# Designing a minibinder against an Acinetobacter DUF2848 domain-containing protein

Target sequence: MPSIQLNLISQNTVEINVERLIIAGWAGRNIEAIEEHIKELEELGVKRPNSVPCFYQVSTDLLTTENNIQVIEQNSSGEVECVLINSDYGLLIAIGSDHTDRKVESYNVAVSKQVCAKPLSSDAWLYSDVQNHWDDLIMRSYRIINGEKELYQQGSTQNLLNLPDLIQKLTHTQEFPKNHAMFCGTQAVLTQIAHGDEFTLELHDPILNRTLSHHYTVTTLDMVE

Starting binder: MEEYGFEFSEPYYQALAEFLKALKKKGVSKEQAKEYIKEVLKVAPTMNPDEFREYLKEKAKKI

Structure prediction before any mutation:
């Protein structure tokens, strides 16, 4: 059983089994506005996506709490996302990055997500502790390039489908399967989608005044002959 | 590979939506917009999402 080690407030480090890893895309809360844009572009010849939201299943081997990932050249970038995990300890929330290869993305979106690790915080919250104020949570990421740190993403979780609605879209029920992990959608990039030497991820809870965080460095691999 | 050229990820769609919005501000007709969209979709697979966004911004300025 693939597993990761997480730190819970009420427990020391625990082993969390992850049997399936799911990445949600097109997870914005205003579905009606999204569909309006899709329809307009479809009338002009742009093929609509298969579904909104959509879900990609990627290898659980990609999930890591380590602080370094290796990527192909400078083609990839991070995407800050809340991570939902159904564990023996209940539903857990971590902060992670759906690191994605932007060059491969033009070829195949699912492959673009499969070719990059999915780093996440070692610290996790119980979903039950934040569910009643879920919309108050703030997602942030910072991109570090050549030693310069920039605010890369910032947005409220209210910009995205809440977890019950996202679960309903995925499963057609209100039950998220046990030993599944899901990256639940990202915020808009404030600057531009671009390579970073490092990324810092944050999920801030202003009600309980606490922050989940994760920092990772990016090692680039050259294509060899 | 051609069957993937029209099924882009969310960032490509957002860039196209911004492009269409710019065309409307310049008074481009629906028929002409369709021709511009056809043109840019041919080159989109050669670009990452950020390159595509910048390409579309420059193209819209020249219209």
């Amino acid at each position: 059983m693939p597993s990761i080690q997480l730190n819970l407030i009420s427990q020391n480090t625990v082993e969390i089994n992850v049997e399936r890893l799911i990445i949600a895309g097109w997870a914005g809360r205003n579905i009606e506005a999204i569909e309006e844009h899709i329809k307009e572009l479809e009338e002009l010849g742009v093929k609509r996506p298969n579904s909104v939201p959509c879900f990609y299943q990627v290898s659980t081997d990609l999930l890591t709490t380590e602080n370094n990932i290796q990527v192909i050249e400078q083609n990839s970038s991070g995407e800050v996302e809340c991570v939902l995990i159904n564990s023996d300890y209940g539903l857990l929330i971590a902060i992670g990055s759906d690191h994605t290869d932007r060059k491969v993305e033009s070829y195949n979106v699912a492959v673009s997500k499969q070719v990059c690790a999915k780093p996440l915080s070692s610290d996790a919250w119980l979903y039950s502790d934040v569910q009643n104020h879920w919309d108050d949570l703030i997602m942030r990421s910072y991109r570090i390039i050549n030693g310069e740190k920039e605010l890369y993403q910032q947005g409220s979780t209210q910009n995205l489908l809440n977890l019950p609605d996202l679960i309903q879209k995925l499963t057609h029920t209100q039950e998220f399967p046990k030993n599944h992990a899901m990256f639940c959608g990202t915020q808009a990039v404030l600057t531009q989608i671009a390579h970073g030497d490092e990324f810092t991820l944050e999920l801030h809870d202003p009600i309980l005044n606490r922050t989940l965080s994760h920092h990772y460095t990016v090692t680039t691999l050259d294509m060899v002959e | 590979m051609e069957e993937y050229g029209f099924e882009f990820s969310e960032p490509y769609y957002q860039a196209l939506a911004e492009f269409l919005k710019a065309l409307k501000k310049k008074g481009v007709s629906k028929e002409q917009a369709k021709e511009y969209i056809k043109e840019v979709l041919k080159v989109a697979p050669t670009m990452n999402p950020d390159e595509f966004r910048e390409y579309l911004k420059e193209k819209a300025k020249k219209i």

All structures here are computed, and every outcome reflects a prediction about the interface rather than a measured affinity.

## Step 1

Q: Binder Glu10 rests against target Trp26 and hydrogen-bonds to its backbone, while Ala17 grazes target Leu41. What do p.Glu10Asp and p.Ala17Arg do?

A: The pair is predicted to be deleterious, and no reliable binding mode emerges. Aspartate may be too short to reach the backbone, or arginine too bulky. The parent sequence, meaning the best design so far, changes only when a variant outranks it.

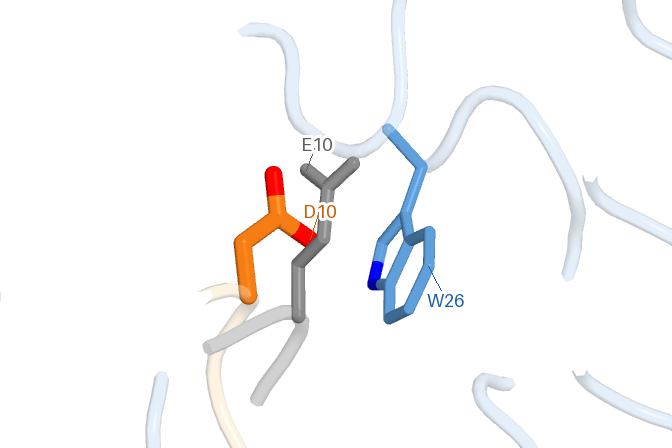
Binder p.Glu10Asp beside target Trp26, with the old side chain gray, the new one orange and target residues blue. These views use one predicted model apiece and draw its polar contacts as dashes; the discussion ignores those that don't recur across predictions.

## Step 2

Q: Binder Tyr13 packs against target Trp26, Ile38, Leu41, Val46, Arg48 and Pro49, and hydrogen-bonds to the backbone of Lys47 and Arg48. Binder Pro45 makes a backbone hydrogen bond to target Ser106. How do p.Tyr13Phe and p.Pro45Leu fare?

A: The variant ranks lower. Phe13 loses the hydrogen bonds and the Ile38 contact, while Leu45 keeps its bond and adds packing against Ser106. The missing hydroxyl could be responsible, but so could losing proline's rigidity.

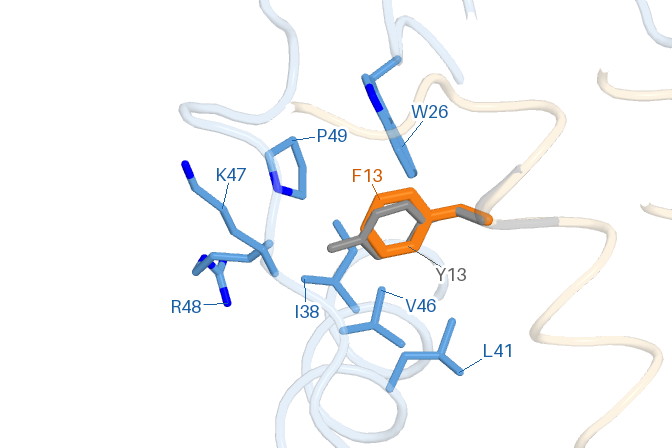
Binder p.Tyr13Phe among target Trp26, Ile38, Leu41 and Val46.

## Step 3

Q: Binder Glu10 contacts target Trp26, Leu20 lies against target Glu40 and Leu44, and Ala44 brushes target Ser106. What follows from p.Glu10Val, p.Leu20Glu and p.Ala44Met?

A: Predicted affinity is far lower, and the binder cannot be placed with confidence. Valine has no side-chain hydrogen bond to offer, and Glu20 would put an acid beside target Glu40. Any of the three replacements may contribute.

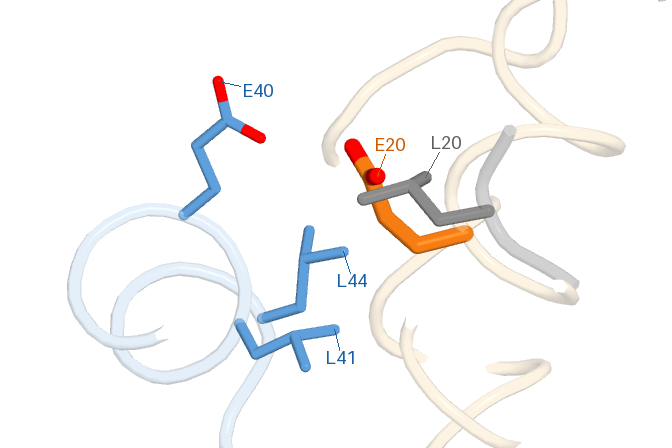
Binder p.Leu20Glu with target Glu40, Leu41 and Leu44.

## Step 4

Q: Binder Ser9, in a loop, hydrogen-bonds to target Glu105 and touches Val109. On the first helix, Lys24 forms a salt bridge with target Glu40. What is the effect of p.Ser9Asp with p.Lys24Glu?

A: The calculation strongly disfavors them and finds no dependable pose. Each puts a negative charge opposite a target glutamate, so repulsion is the likely cause.

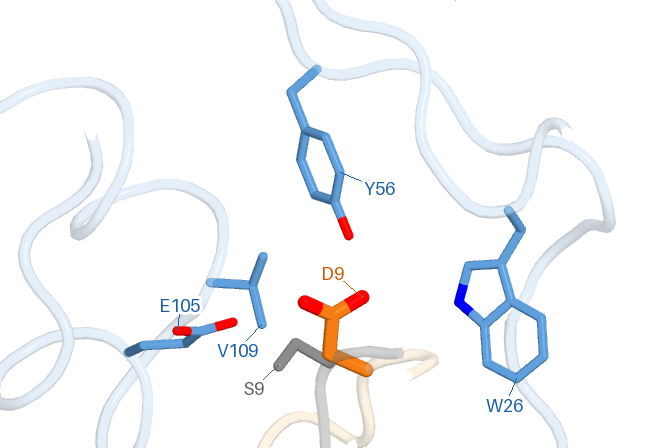
Binder p.Ser9Asp near target Glu105 and Val109.

## Step 5

Q: Binder Phe6 has no steady target contact, whereas Tyr13 sits in the hydrophobic patch around target Trp26, Leu41 and Val46. How do p.Phe6Trp and p.Tyr13Leu compare with the parent sequence?

A: The predicted effect is negative. Trp6 reaches target Ser106, but Leu13 retains only Trp26. In this setting, the new contact apparently fails to offset the lost packing and hydrogen bonds.

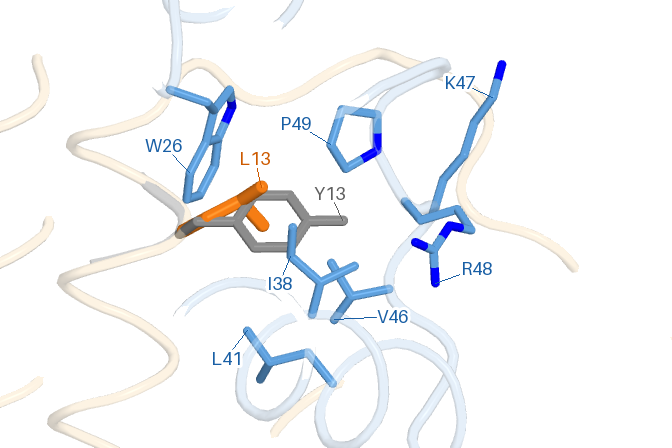
Binder p.Tyr13Leu with target Trp26, Leu41 and Val46.

## Step 6

Q: Binder Tyr12 leans on target Glu105 and Ser106, and Leu16 on target Leu41 and Val46. What happens with p.Tyr12Thr and p.Leu16Ala?

A: This design ranks lower. Thr12 makes no lasting contact and Ala16 keeps only Leu41. Binder Ala17 gains target His37, but Ser9 loses its partners and Tyr13 loses a hydrogen bond. The smaller side chains probably leave the interface underfilled.

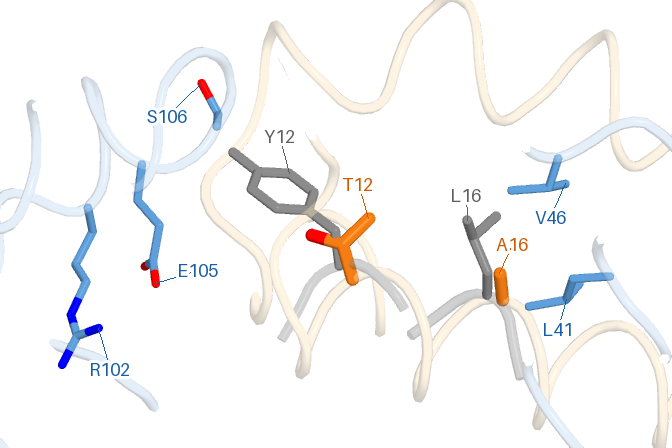
Binder p.Leu16Ala and p.Tyr12Thr with target Leu41, Val46, Glu105 and Ser106.

## Step 7

Q: Binder Tyr4 has no steady partner, and Tyr12 touches target Glu105 and Ser106. What do p.Tyr4Lys and p.Tyr12Ala do?

A: Together they are predicted to be about neutral, and the parent sequence stays. Neither new residue holds a target contact, and binder Ser9 again lets go of target Glu105 and Val109. The ring at 12 thus seems dispensable, which casts suspicion on Ala16 in step 6.

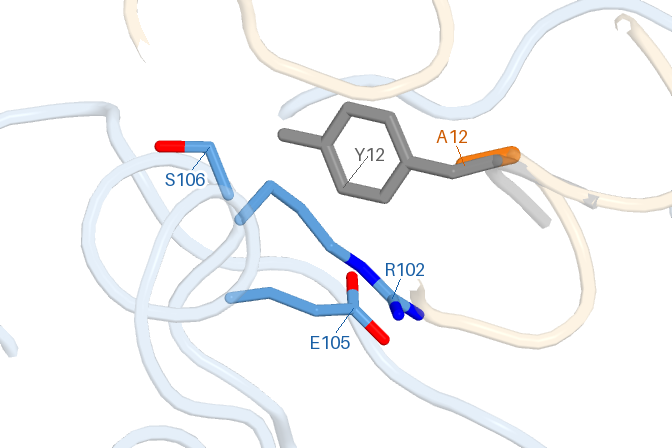
Binder p.Tyr12Ala near target Arg102, Glu105 and Ser106.

## Step 8

Q: Binder Glu10 bonds to the backbone of target Trp26, and Pro49, in the third helix, meets target Arg102. How do p.Glu10Tyr and p.Pro49Leu fare?

A: Predicted affinity is lower. Tyr10 touches Trp26 without the hydrogen bond, and Leu49 contacts target Ile193 instead of Arg102. The binder gains contacts with target Arg102, Lys103 and Ser106 but loses others with Arg48 and Gln192. The missing Trp26 bond may be part of the cost.

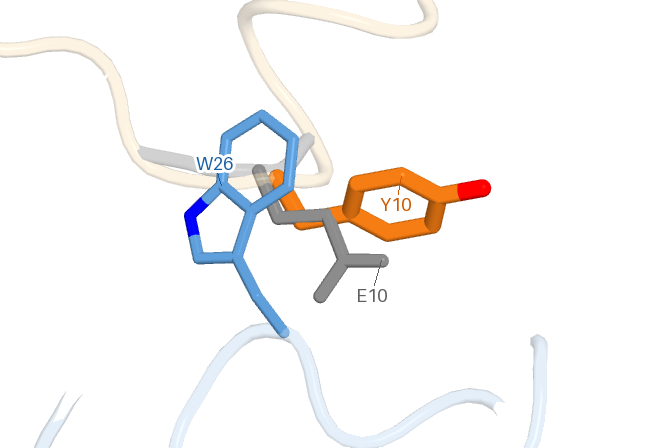
Binder p.Glu10Tyr beside target Trp26.

## Step 9

Q: Binder Tyr13 and Leu16, one helical turn apart, both contact target Leu41 and Val46. What results from p.Tyr13Phe with p.Leu16Phe?

A: The pair is predicted to be beneficial and enters the parent sequence. Phe13 keeps all of tyrosine's packing without its hydrogen bonds, and Phe16 still covers Leu41 and Val46. Binder Leu41 and Asp50 each lose a contact. Since Phe13 also appeared in the disfavored step 2, the gain plausibly comes from the larger Phe16 filling the hydrophobic surface better.

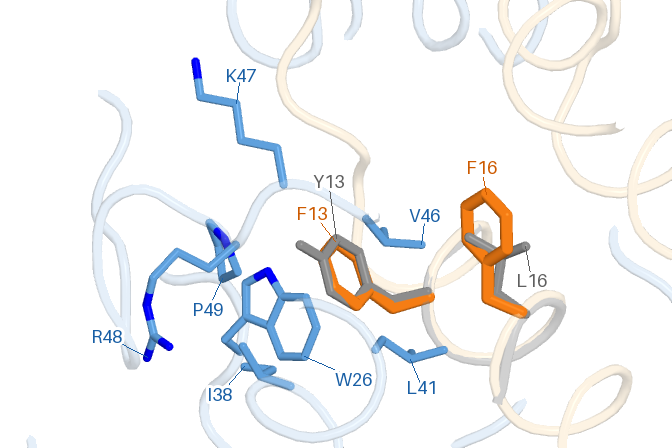
Binder p.Tyr13Phe and p.Leu16Phe with target Trp26, Leu41 and Val46.

## Step 10

Q: Binder Tyr4 now grazes target Lys47, Gly5 has no steady contact, and Asp50 just reaches target Gln192 and Ile193. What do p.Tyr4Phe, p.Gly5Asp and p.Asp50Asn do?

A: The variant ranks higher, and all three replacements are carried forward. Phe4 has no steady partner, but Asp5 forms a salt bridge with Lys47, and Asn50 packs against Gln192 and hydrogen-bonds to it. Either polar interaction could explain the gain.

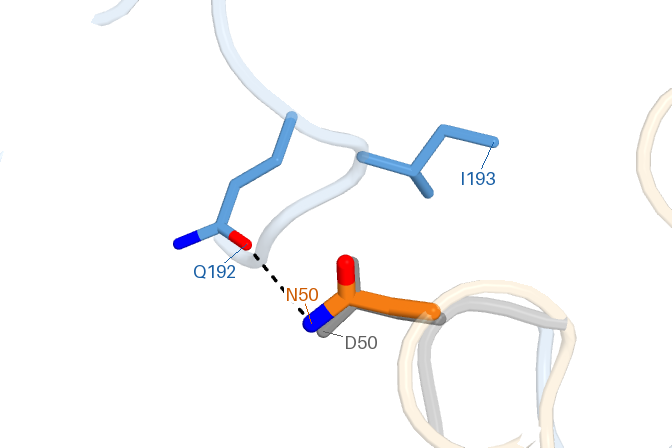
Binder p.Asp50Asn beside target Gln192 and Ile193.

## Step 11

Q: On the binder's second helix, Ala33 and Lys34 both rest against target Leu44. What is the effect of p.Ala33Gln and p.Lys34His?

A: They are disfavored by the calculation. His34 still touches Leu44, but Gln33 scarcely does. Binder Leu41 gains target Gly45, while Lys30 loses both Leu44 and its salt bridge to target Glu43, which may account for the decline.

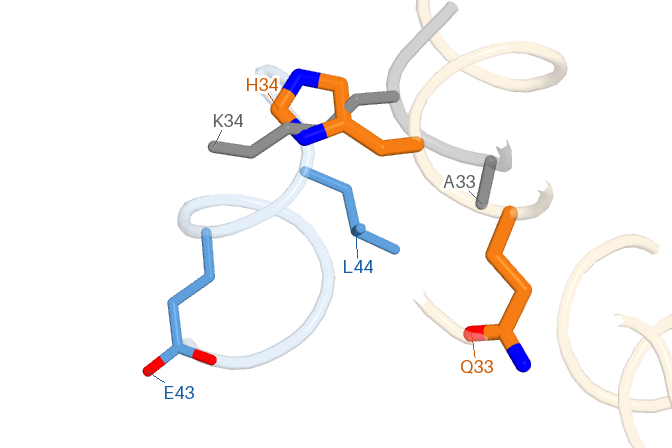
Binder p.Lys34His and p.Ala33Gln with target Glu43 and Leu44.

## Step 12

Q: Binder Phe13 occupies the hydrophobic patch, and Ala17 lightly touches target Leu41. How do p.Phe13Arg and p.Ala17Asp fare?

A: The predicted effect is strongly negative, with no trustworthy model of the complex. Burying charged groups against nonpolar side chains is probably too costly.

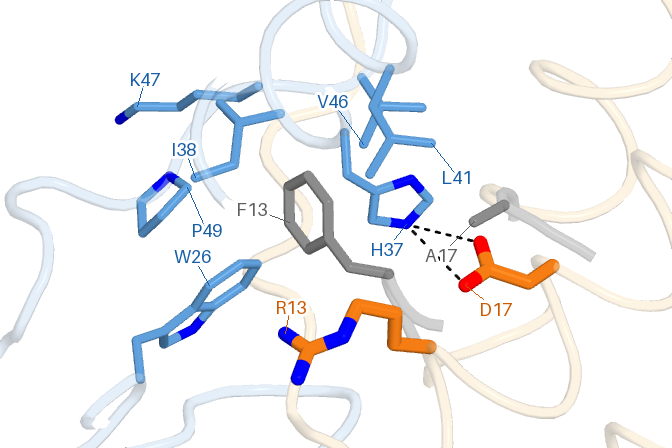
Binder p.Phe13Arg and p.Ala17Asp with target Trp26, His37 and Leu41.

## Step 13

Q: Binder Phe8 packs against target Val46, Gln14 has no steady partner, and Lys34 contacts target Leu44. What follows from p.Phe8Leu, p.Gln14Met and p.Lys34His?

A: This design ranks far lower. Leu8 only skims target Trp26, Val46 and Val109, and Met14 grazes His37. His34 adds a hydrogen bond to the Leu44 backbone. Binder Phe13 and Ala17 gain His37, while Phe13 loses target Pro49. Looser packing at position 8 is one possible cause.

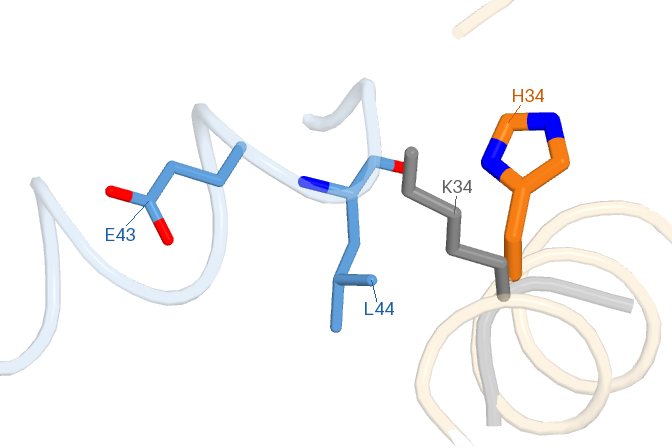
Binder p.Lys34His beside target Glu43 and Leu44.

## Step 14

Q: Binder Phe16 covers target Leu41 and Val46, and Lys34 lies against target Leu44. What do p.Phe16Leu and p.Lys34Arg do?

A: Predicted affinity is lower. Both keep their partners, and Arg34 adds a hydrogen bond to the backbone of target Glu43. Binder Leu41 regains Val46, while Ala33 loses Leu44. The contacts explain little, but the result fits a preference for phenylalanine at 16.

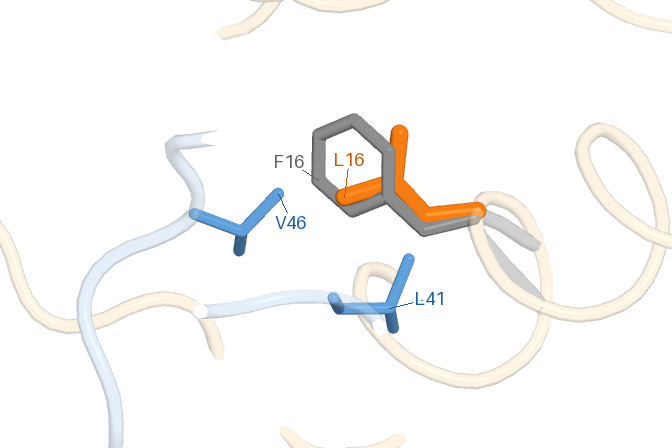
Binder p.Phe16Leu with target Leu41 and Val46.

## Step 15

Q: Binder Ser9 hydrogen-bonds to target Glu105 and touches Val109, while Met47 brushes target Ser106. How do p.Ser9Asp and p.Met47Thr fare?

A: They are predicted to be highly deleterious. Thr47 gains a backbone hydrogen bond to Ser106, but Asp9 loses serine's bond and sits close to target Glu79 and Glu105. As in step 4, repulsion between acids is the likely explanation.

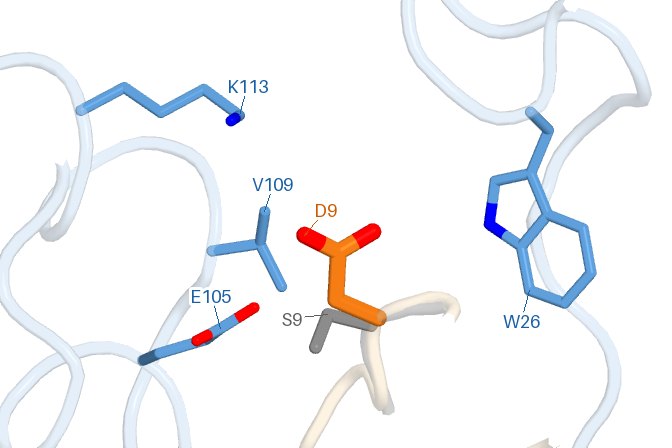
Binder p.Ser9Asp with target Trp26, Glu105, Val109 and Lys113.

## Step 16

Q: Binder Glu10 lies against target Trp26, and Lys34 against target Leu44. What happens with p.Glu10Phe and p.Lys34Trp?

A: The variant ranks far lower, and its position on the target is uncertain. Both replacements trade a flexible, charged side chain for a rigid aromatic one that may not fit.

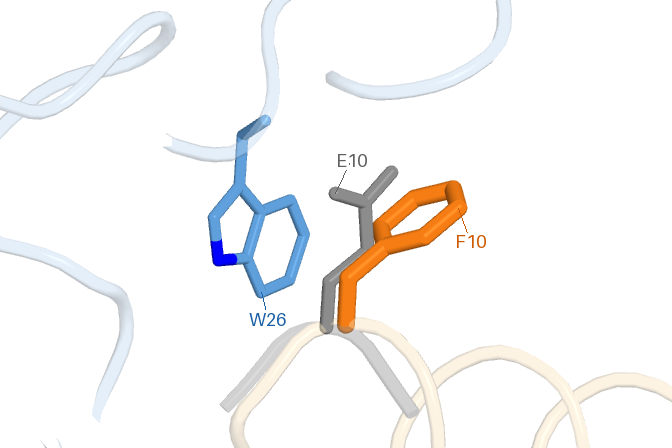
Binder p.Glu10Phe beside target Trp26.

## Step 17

Q: Binder Tyr12 contacts target Glu105 and Ser106, and Phe13 spans the patch from target Trp26 to Pro49. What do p.Tyr12Gly and p.Phe13Leu do?

A: The calculation heavily disfavors the pair and yields no convincing pose. Because alanine was tolerated at 12, glycine may be destabilizing the helix, though the accompanying Leu13 prevents a firm conclusion.

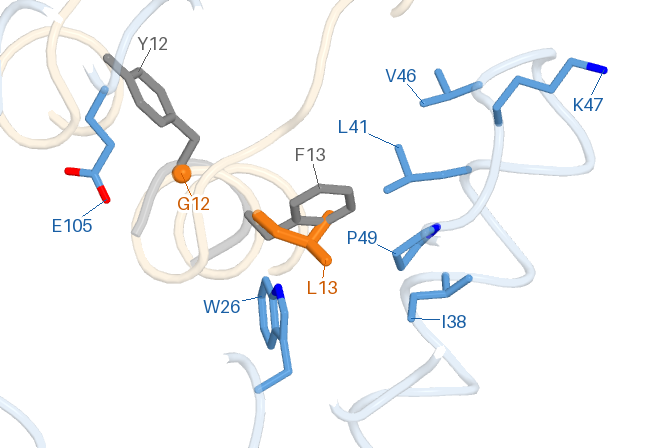
Binder p.Phe13Leu and p.Tyr12Gly with target Trp26, Leu41, Val46 and Glu105.

## Step 18

Q: Binder Phe13 spans that same patch, and Met47 lightly touches target Ser106. What do p.Phe13Leu and p.Met47Gln do?

A: The predicted effect is positive, and both join the parent sequence. Leu13 contacts only target Trp26 and His37, and Gln47 still just brushes Ser106. Binder Glu7 gains packing against target Tyr107 and hydrogen bonds to the backbone of Ser106 and Val109, while Ser9, Lys30 and Ala33 lose some packing. The loop's new hold may outweigh those losses. Leu13 appeared in disfavored steps 5 and 17, so its value seems to depend on context.

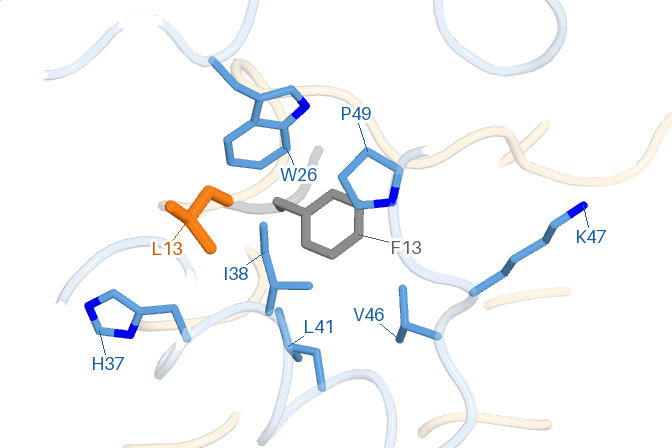
Binder p.Phe13Leu with target Trp26, His37, Leu41 and Val46.

## The resulting design

The best design comes from step 18 and ranks far higher than the start, with a confidently predicted interface. It carries p.Tyr4Phe, p.Gly5Asp, p.Tyr13Leu, p.Leu16Phe, p.Met47Gln and p.Asp50Asn.

Final binder: MEEFDFEFSEPYLQAFAEFLKALKKKGVSKEQAKEYIKEVLKVAPTQNPNEFREYLKEKAKKI

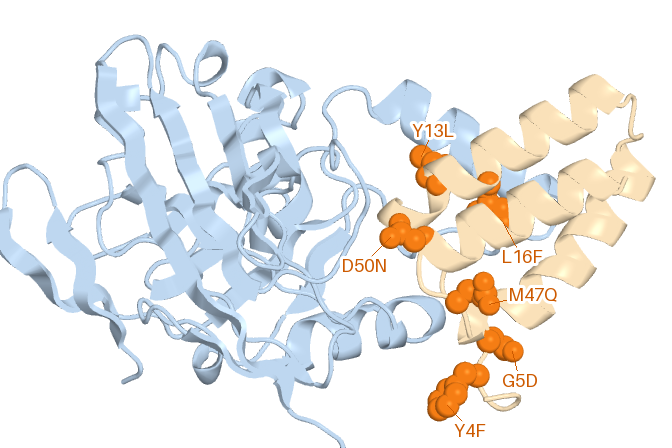
The final complex, with the target pale blue, the binder pale orange and side chains that differ from the start as orange spheres.

## What this target wants from a binder

The predictions favor nonpolar coverage of target Trp26, Leu41, Leu44 and Val46. Binder Phe8, Phe16 and Leu20 supply much of it, helped by Ile37 and Leu41. Position 13 can be aromatic or, in a suitable context, leucine.

Around this core, they favor Glu10 at the target Trp26 backbone, Lys24 and Lys30 opposite target Glu40 and Glu43, and Lys34 against target Leu44. In the final model, binder Glu7 bonds to the target backbone at Ser106 and Val109, and the amide-bearing Asn50 engages target Gln192 and Ile193.

The calculations disfavor designs with acids at binder positions 9, 20 or 24, charges at 13 or 17, glycine at 12, smaller residues at 8 or 16, or any tested replacement at 10 or 34. Because every step combined replacements, these single-position preferences remain inferences.